# Lecture Notes: Mutating a Minibinder Against an LprI-like Domain

The target is the lysozyme inhibitor LprI-like N-terminal domain-containing protein from Acinetobacter.

Target sequence: MKILIALILTTIPFATYAMCENERSNGTTISINECYKKEAQKSDKKIMQVYTNYKNTLNTTEQKNLLEVQRSWISYKMKQCNFEVASYGTIAGQLHAQCMINMNNRRINELKYMQDCGLESSSNFCMNYRPA

Starting binder, a 64-residue minibinder: NIFDRFESMDADELFDALEKLVEEAKEAGVSPEAIEQAFEYIIDNAGPRVTSALLLILSEEEDE

In silico complex, binder last:
Amino acid sequence: MKILIALILTTIPFATYAMCENERSNGTTISINECYKKEAQKSDKKIMQVYTNYKNTLNTTEQKNLLEVQRSWISYKMKQCNFEVASYGTIAGQLHAQCMINMNNRRINELKYMQDCGLESSSNFCMNYRPA
Amino acid sequence: NIFDRFESMDADELFDALEKLVEEAKEAGVSPEAIEQAFEYIIDNAGPRVTSALLLILSEEEDE
Repeated sequence: MKILIALILTTIPFATYAMCENERSNGTTISINECYKKEAQKSDKKIMQVYTNYKNTLNTTEQKNLLEVQRSWISYKMKQCNFEVASYGTIAGQLHAQCMINMNNRRINELKYMQDCGLESSSNFCMNYRPA
Repeated sequence: NIFDRFESMDADELFDALEKLVEEAKEAGVSPEAIEQAFEYIIDNAGPRVTSALLLILSEEEDE
């Protein structure tokens, strides 16, 4: 009975994503860096699709305002990730890619939330009550 | 080279340079497909920050 409970607890999967796991285990420094570059490109394409989906729900004035917000956010992302990796050596490129992807994932959630708020006609305060 | 220049720019400089490049290409009669191919070449040779800016600009040009 106690052993069965312990076995059940050990089957819970880890919640964290491990990027480029095959290349980190079996690859070279070059193949690892190439995988991280490709993952960052995939992440950028994903956030651009999410941004475009939201933009297409907006009127012309709102689209212009969203563009200015997104440009400022990309500037912030670049500066933040450069700051985070400034003191690292050999792995700085991999950490930078991870930072960029993590920031993209958070922004994707924000953009999707704002789009969902626009589809909810019953709330004027939806964006003001979103989780931090 | 041009890629080193892009990587040395701050974000506002980079956005302005890429927008100017797109406008000049359009004025020269370069097709949207040729612009996209040129930008894919830049993505393959530049780092992630240039990619982020370039993709945003491309997403706006597709809507116009």

Every structure and every verdict on binding in these notes comes from computational prediction; none has been measured in the laboratory.

## E19D

The first mutation, E19D, sits in helix 2 of the binder, and the mutant is expected to be a stronger binder than the starting design. E19 forms a salt bridge with the target's R71, and D19 keeps it. The charge is therefore conserved on a side chain one carbon shorter. Elsewhere, binder R49 moves from the target's M78 to its H96, and the backbone hydrogen bond from binder S59 to the target's K55 disappears. These contacts show why the swap is tolerated, but not clearly why it helps. D19 enters the incumbent.

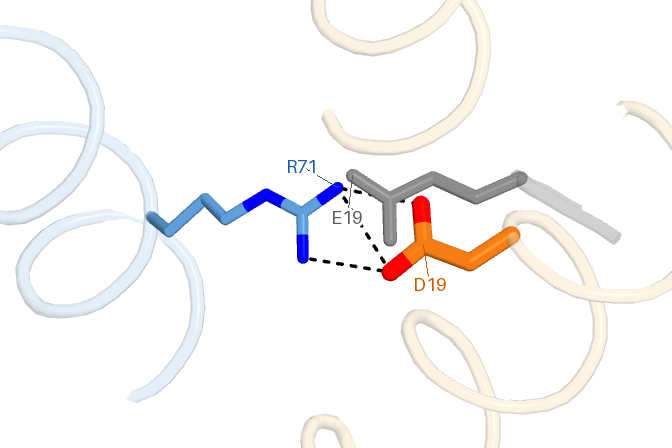
E19D in close-up, with the old side chain in gray, the new one in orange and the target's R71 in blue. These views use one predicted model apiece and draw its polar contacts as dashes; the discussion ignores those that don't recur across predictions.

## A11E

A11E, also in helix 2, gives a mutant that is expected to be a weaker binder. A11 is a small residue resting against the target's S75 and M78. E11 still touches S75 but loses M78, and it finds no charged partner on the target. A likely reason for the decline is that a longer, negatively charged side chain suits the greasy methionine poorly. There are shifts in helix 4 too: binder T51 loses the target's D44 and S52 loses I74, while E60 gains a hydrogen bond to Y51. The incumbent keeps A11.

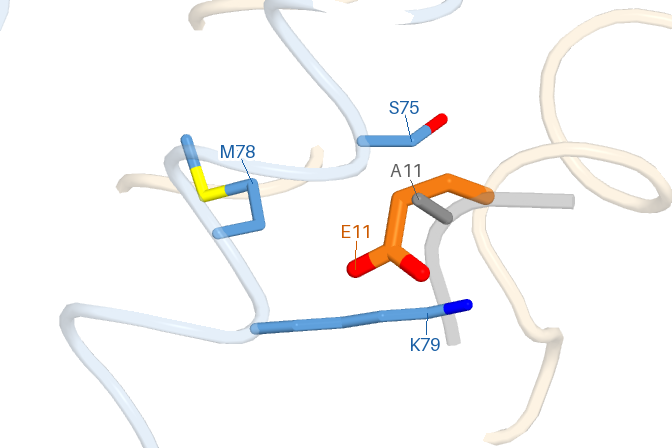
A11E in close-up, with the target's S75, M78 and K79.

## A11T and I43Q

This mutant pairs A11T in helix 2 with I43Q in helix 3, and the combination is computed to be unfavorable. In the incumbent, A11 lies against the target's S75 and M78, while I43 makes a hydrogen bond to the target's Q41 through its backbone. The mutant's predicted placement is too uncertain to say what T11 or Q43 touches. Both mutations put a polar side chain where a nonpolar one stood, which may contribute, but the pair cannot be split into separate effects. Neither is kept.

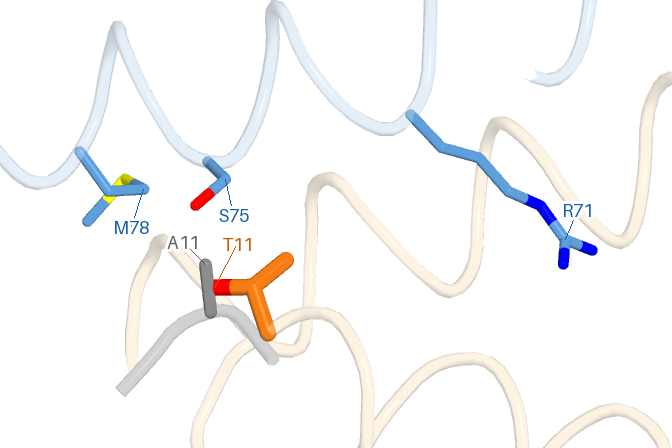
A11T in close-up, with the target's R71, S75 and M78.

## I43W

I43W tests position 43 by itself, and it too is predicted to be harmful. Because the incumbent's listed contact here, to the target's Q41, comes from the binder's backbone, a new side chain does not remove it directly. It can still disturb the way helix 3 sits. Tryptophan is much bulkier than isoleucine, so crowding is a reasonable inference, though the mutant's pose is not reliable enough to confirm it. I43 stays.

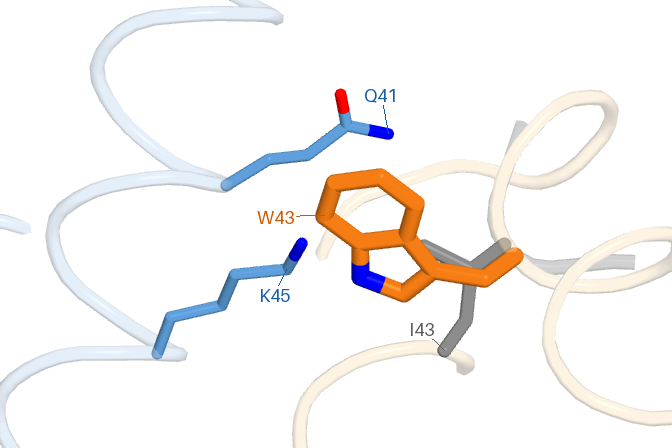
I43W in close-up, with the target's Q41 and K45.

## S59Q

S59Q, toward the end of helix 4, is predicted to stabilize the complex. S59 makes only glancing contact with the target's M48, Y51 and K55. Q59 settles against M48, probably because its longer side chain reaches further while remaining polar. One contact is lost nearby, between binder L55 and the target's K45. This is a single mutation, so the predicted gain belongs to it, and Q59 joins the incumbent.

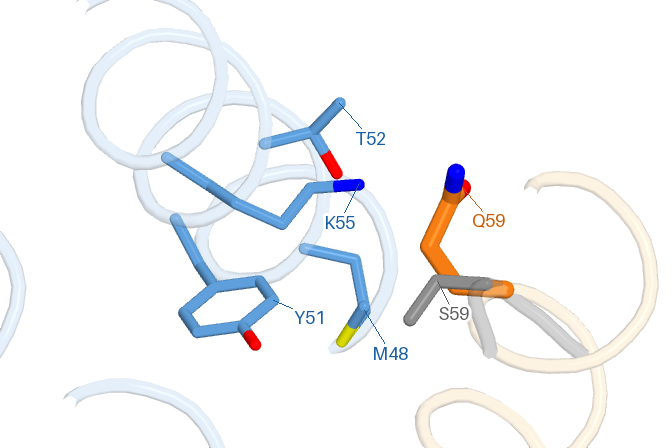
S59Q in close-up, with the target's M48, Y51, T52 and K55.

## A11S, F15L and Q59M

Three mutations arrive together here: A11S and F15L in helix 2, and Q59M in helix 4. The mutant is expected to be a far weaker binder. What the incumbent has at stake is clear: A11 against the target's S75 and M78, F15 against R71 and I74, and Q59 against M48. What replaces those contacts is not, since the model does not place this mutant dependably. Losing the aromatic ring of F15 is one possible cause, but no mutation can be singled out. All three are dropped.

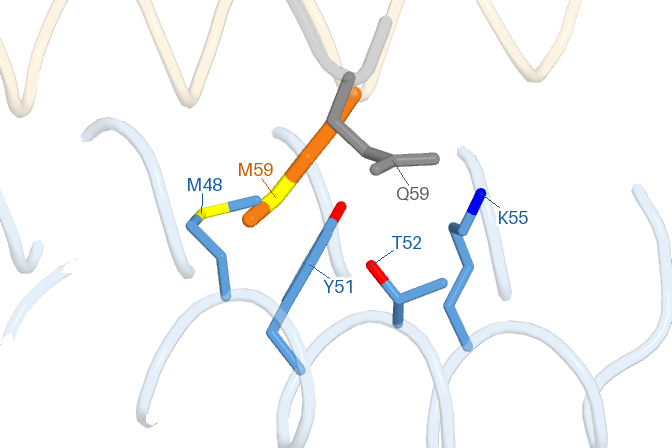
Q59M in close-up, with the variant laid onto the earlier design's pose and the target's M48, Y51, T52 and K55.

## D44W, A53Y and D63W

This mutant carries D44W in helix 3 with A53Y and D63W in helix 4, and it is predicted to destabilize the complex severely. Yet some contacts grow. W44 covers the target's E34, K37 and K38 while keeping the backbone hydrogen bond to K37, and Y53 presses on I74, which A53 only grazes.

The losses lie elsewhere. W63 gives up the salt bridge that D63 makes with the target's K55, as an uncharged side chain must. Binder A11 leaves both S75 and M78, and binder D12 trades K79 for R71. The damage cannot be assigned to one mutation, but the mutant teaches that added aromatic surface does not guarantee a better prediction. The incumbent is unchanged.

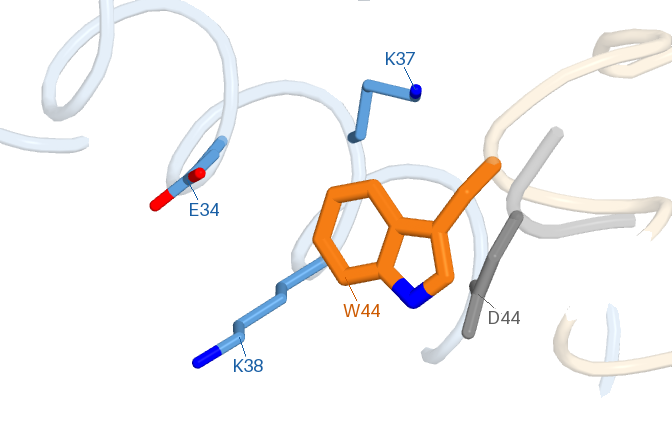
D44W in close-up, with the old binder laid onto the new pose and the target's E34, K37 and K38.

## F3Y, P48A and A53H

F3Y in helix 1 is combined with P48A and A53H in helix 4, and together they are computed to be favorable. Position 3 has no steady contact with the target before or after. A48 lies against the target's K37, where P48 only skims A40, D44 and M100. H53 rests on I74 and M78, a clear step up from A53's light touch on I74.

Other contacts appear as well: binder D10 forms a salt bridge with the target's K79, A11 also meets K79, and L55 regains K45. The larger side chain at 53 may well contribute, but this mutant does not isolate it. All three mutations pass into the incumbent.

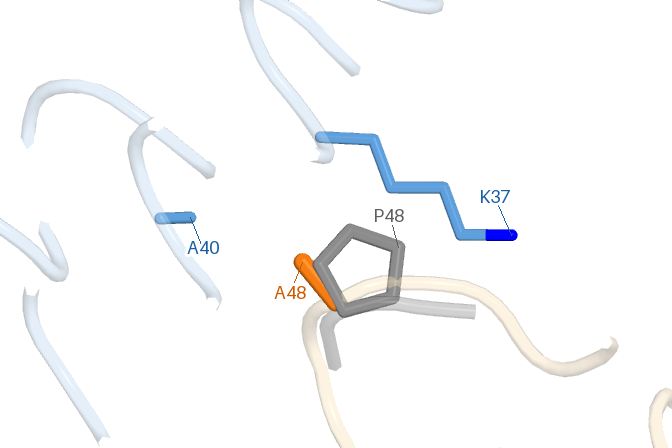
P48A in close-up, with the target's K37 and A40.

## D10Q, F15W and L56I

The next mutant has D10Q in the loop before helix 2, F15W in helix 2 and L56I in helix 4. It is expected to be a much weaker binder. Q10 is neutral and loses the salt bridge to the target's K79. W15 keeps F15's contacts with R71 and I74, and even adds a hydrogen bond to S75. I56 holds on to M48, Y51, L67 and I74 but no longer meets Q70 or R71.

The lost charge and the reduced contact at position 56 are both plausible contributors, and the mutant does not separate them. D10, F15 and L56 remain.

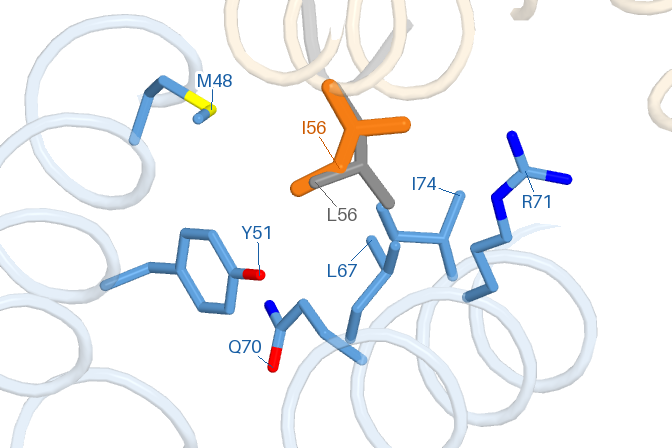
L56I in close-up, with the target's M48, Y51, L67, Q70, R71 and I74.

## T51K

T51K, in helix 4, is a single mutation with a large predicted loss. T51 is a compact residue lying against the target's Q41 and D44. On charge alone, a lysine near the target's D44 might look attractive, but the prediction does not reward it. The long, charged side chain may be hard to fit where threonine sits; the mutant's uncertain pose leaves that as an inference. The incumbent retains T51.

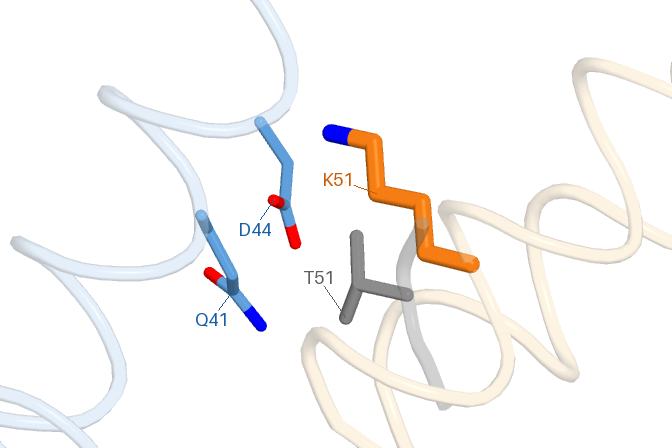
T51K in close-up, with the target's Q41 and D44.

## D12E and I57V

D12E in helix 2 and I57V in helix 4 form a pair that is predicted to be helpful. D12 has a salt bridge with the target's K79 and a hydrogen bond to S75; E12 keeps the salt bridge and gives up the hydrogen bond. V57, like I57, only brushes R71. Elsewhere, binder D10 loses its salt bridge with K79, and Q59 loses its contacts with T52.

The list of contacts thus gets shorter while the prediction improves, so the contacts do not explain the gain. Nor can it be divided between the two mutations. Both E12 and V57 are carried forward.

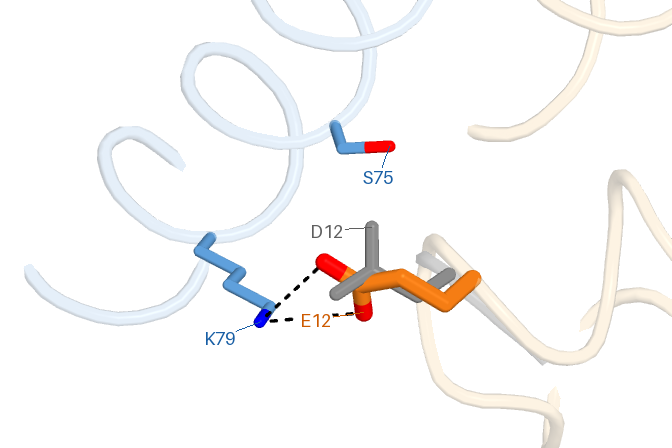
D12E in close-up, with the target's S75 and K79.

## D44E

D44E, in helix 3, is predicted to be harmless: the mutant comes out about level with the incumbent. The binder's D44 lightly touches the target's K37, and E44 lightly touches K37, K38 and Q41. The negative charge is preserved, which fits the small effect, and the extra reach earns nothing noticeable. With no predicted gain, the incumbent keeps D44.

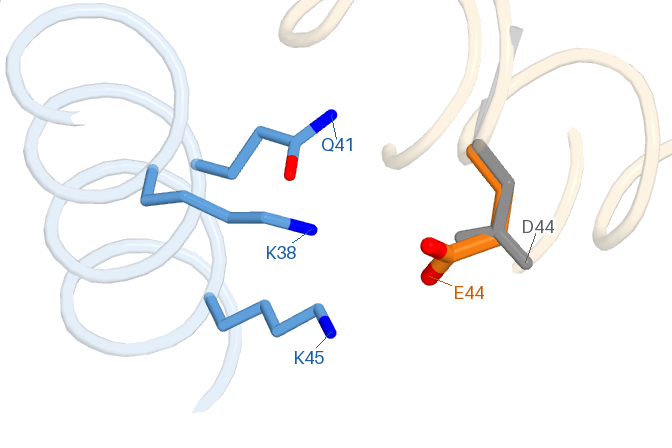
D44E in close-up, with the target's K38, Q41 and K45.

## E12D and L14P

E12D and L14P both fall in helix 2, and the mutant is predicted to be severely destabilized. E12 holds a salt bridge with the target's K79, while L14 has no steady contact with the target at all. Proline is the stronger suspect, because it commonly disrupts helices and because D12 was present in earlier incumbents. Still, the two mutations are not tested apart, and the mutant's pose is unreliable. E12 and L14 stay.

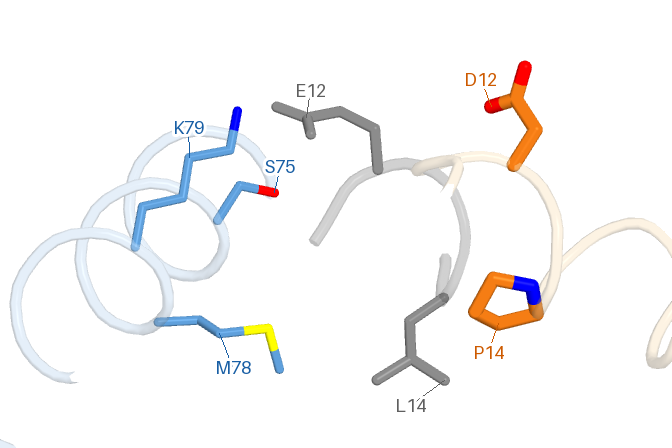
E12D and L14P in close-up, with the variant laid onto the earlier design's pose and the target's S75, M78 and K79.

## Q37E and A38L

Q37E and A38L are neighbors in helix 3, and their combined effect is computed to be neutral. None of the side chains, old or new, has a steady contact with the target, which fits the flat result. Changes this far from the interface have little direct means of altering it. The incumbent stands as it was.

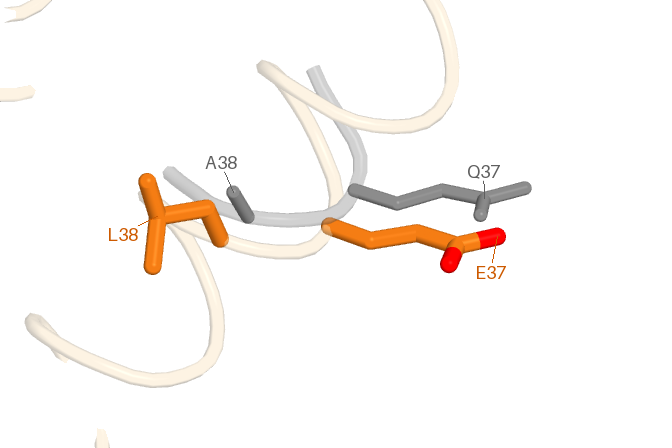
Q37E and A38L in close-up, with no target residue close enough to be drawn.

## L14D, L55E and L56T

This mutant replaces three leucines: L14D in helix 2, with L55E and L56T in helix 4. A large predicted loss follows. L55 lies against the target's D44, K45 and M48, and L56 spans M48, Y51, L67, Q70, R71 and I74. Exchanging such greasy side chains for charged or small polar ones probably weakens the hydrophobic contact, although the mutant's pose cannot be trusted in detail. The shares of the three mutations remain unknown, and the leucines are retained.

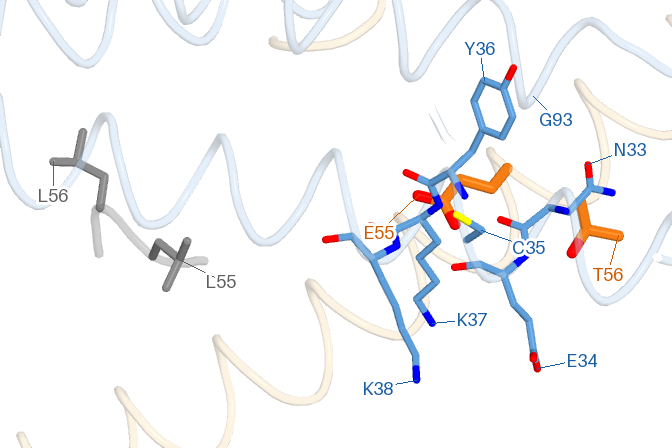
L56T and L55E in close-up, with the variant laid onto the earlier design's pose and the target's N33, E34, C35, Y36, K37, K38 and G93.

## I43H and E60Y

I43H in helix 3 and E60Y in helix 4 make a mutant that is expected to bind far more weakly. I43 contributes its backbone hydrogen bond to the target's Q41. E60 lies against L67 and forms a salt bridge with R71, which an uncharged tyrosine cannot replace. That loss may matter, but I43H is present too, and the new contacts are not predicted clearly. Neither mutation is adopted.

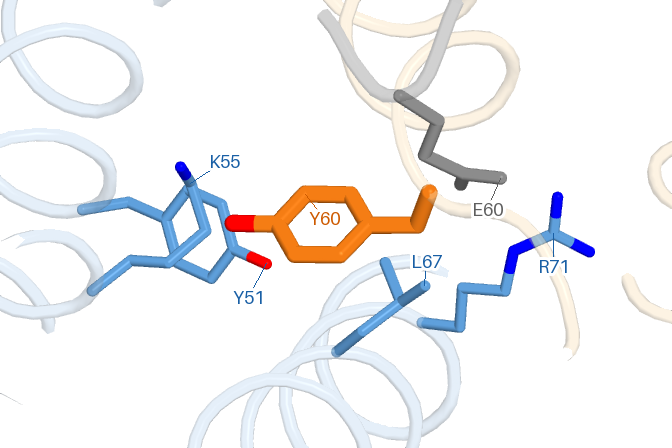
E60Y in close-up, with the variant laid onto the earlier design's pose and the target's Y51, K55, L67 and R71.

## H53M

H53M, in helix 4, is predicted to be very harmful on its own. H53 touches the target's I74 and M78; M53 keeps M78 but loses I74, and binder A11 loses its contact with K79. The lost contacts point in the right direction, though they look modest beside so large a drop. Greasiness alone is evidently not what the prediction favors here. H53 remains.

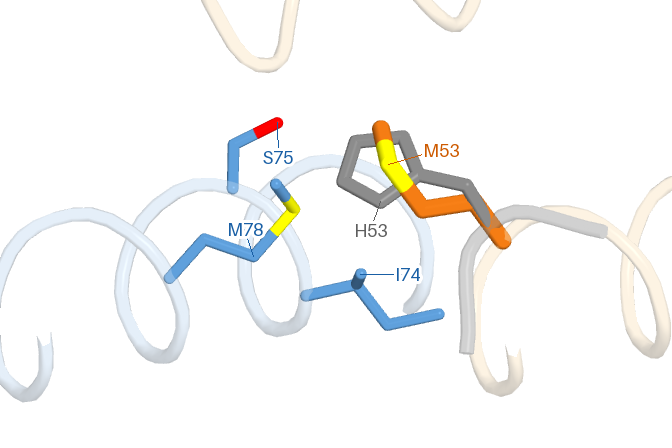
H53M in close-up, with the target's I74, S75 and M78.

## The Best Design

The best design is the incumbent that emerged from D12E and I57V. It differs from the start by F3Y, D12E, E19D, P48A, A53H, I57V and S59Q, and is expected to be a far stronger binder than the starting design.

Final binder sequence: NIYDRFESMDAEELFDALDKLVEEAKEAGVSPEAIEQAFEYIIDNAGARVTSHLLLVLQEEEDE

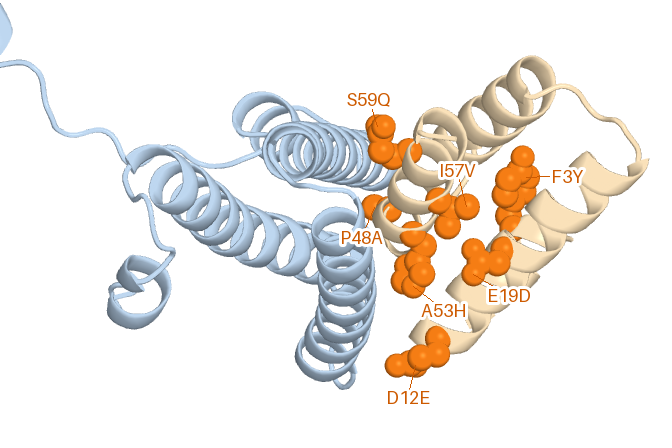
The whole final complex, with the target in pale blue, the binder in pale orange and the side chains that differ from the start as orange spheres.

## What This Target Wants from a Binder

The predictions favor a greasy center with acidic residues around it. In helix 4, L56 covers the target's M48, Y51, L67, Q70, R71 and I74, with L55 beside it on D44, K45 and M48. In helix 2, F15 meets R71 and I74. Every mutant that changes these residues is predicted to do much worse, but always with other mutations present, so keeping them is sensible rather than proven.

The target's basic residues call for acidic partners: binder E12 for K79, D19 and E60 for R71, and D63 for K55. Aspartate is favored over glutamate at 19. Glutamate at 12 improved the prediction only alongside I57V, and the losses at 60 and 63 also came in combinations.

Some positions are particular about size and polarity. Position 11 favors small alanine over glutamate, and threonine and serine fared poorly in combinations. T51 should not become lysine. Position 53 favors histidine over methionine, and position 59 favors glutamine over serine. I43 is best left alone: tryptophan is harmful by itself, and glutamine and histidine appear only in losing combinations.

What to avoid, then, is charge or bulk pushed into close-fitting spots, neutral replacements for salt-bridging acids, and proline within helix 2. Extra contacts are no guarantee either, since the predictions sometimes favor the mutant with fewer.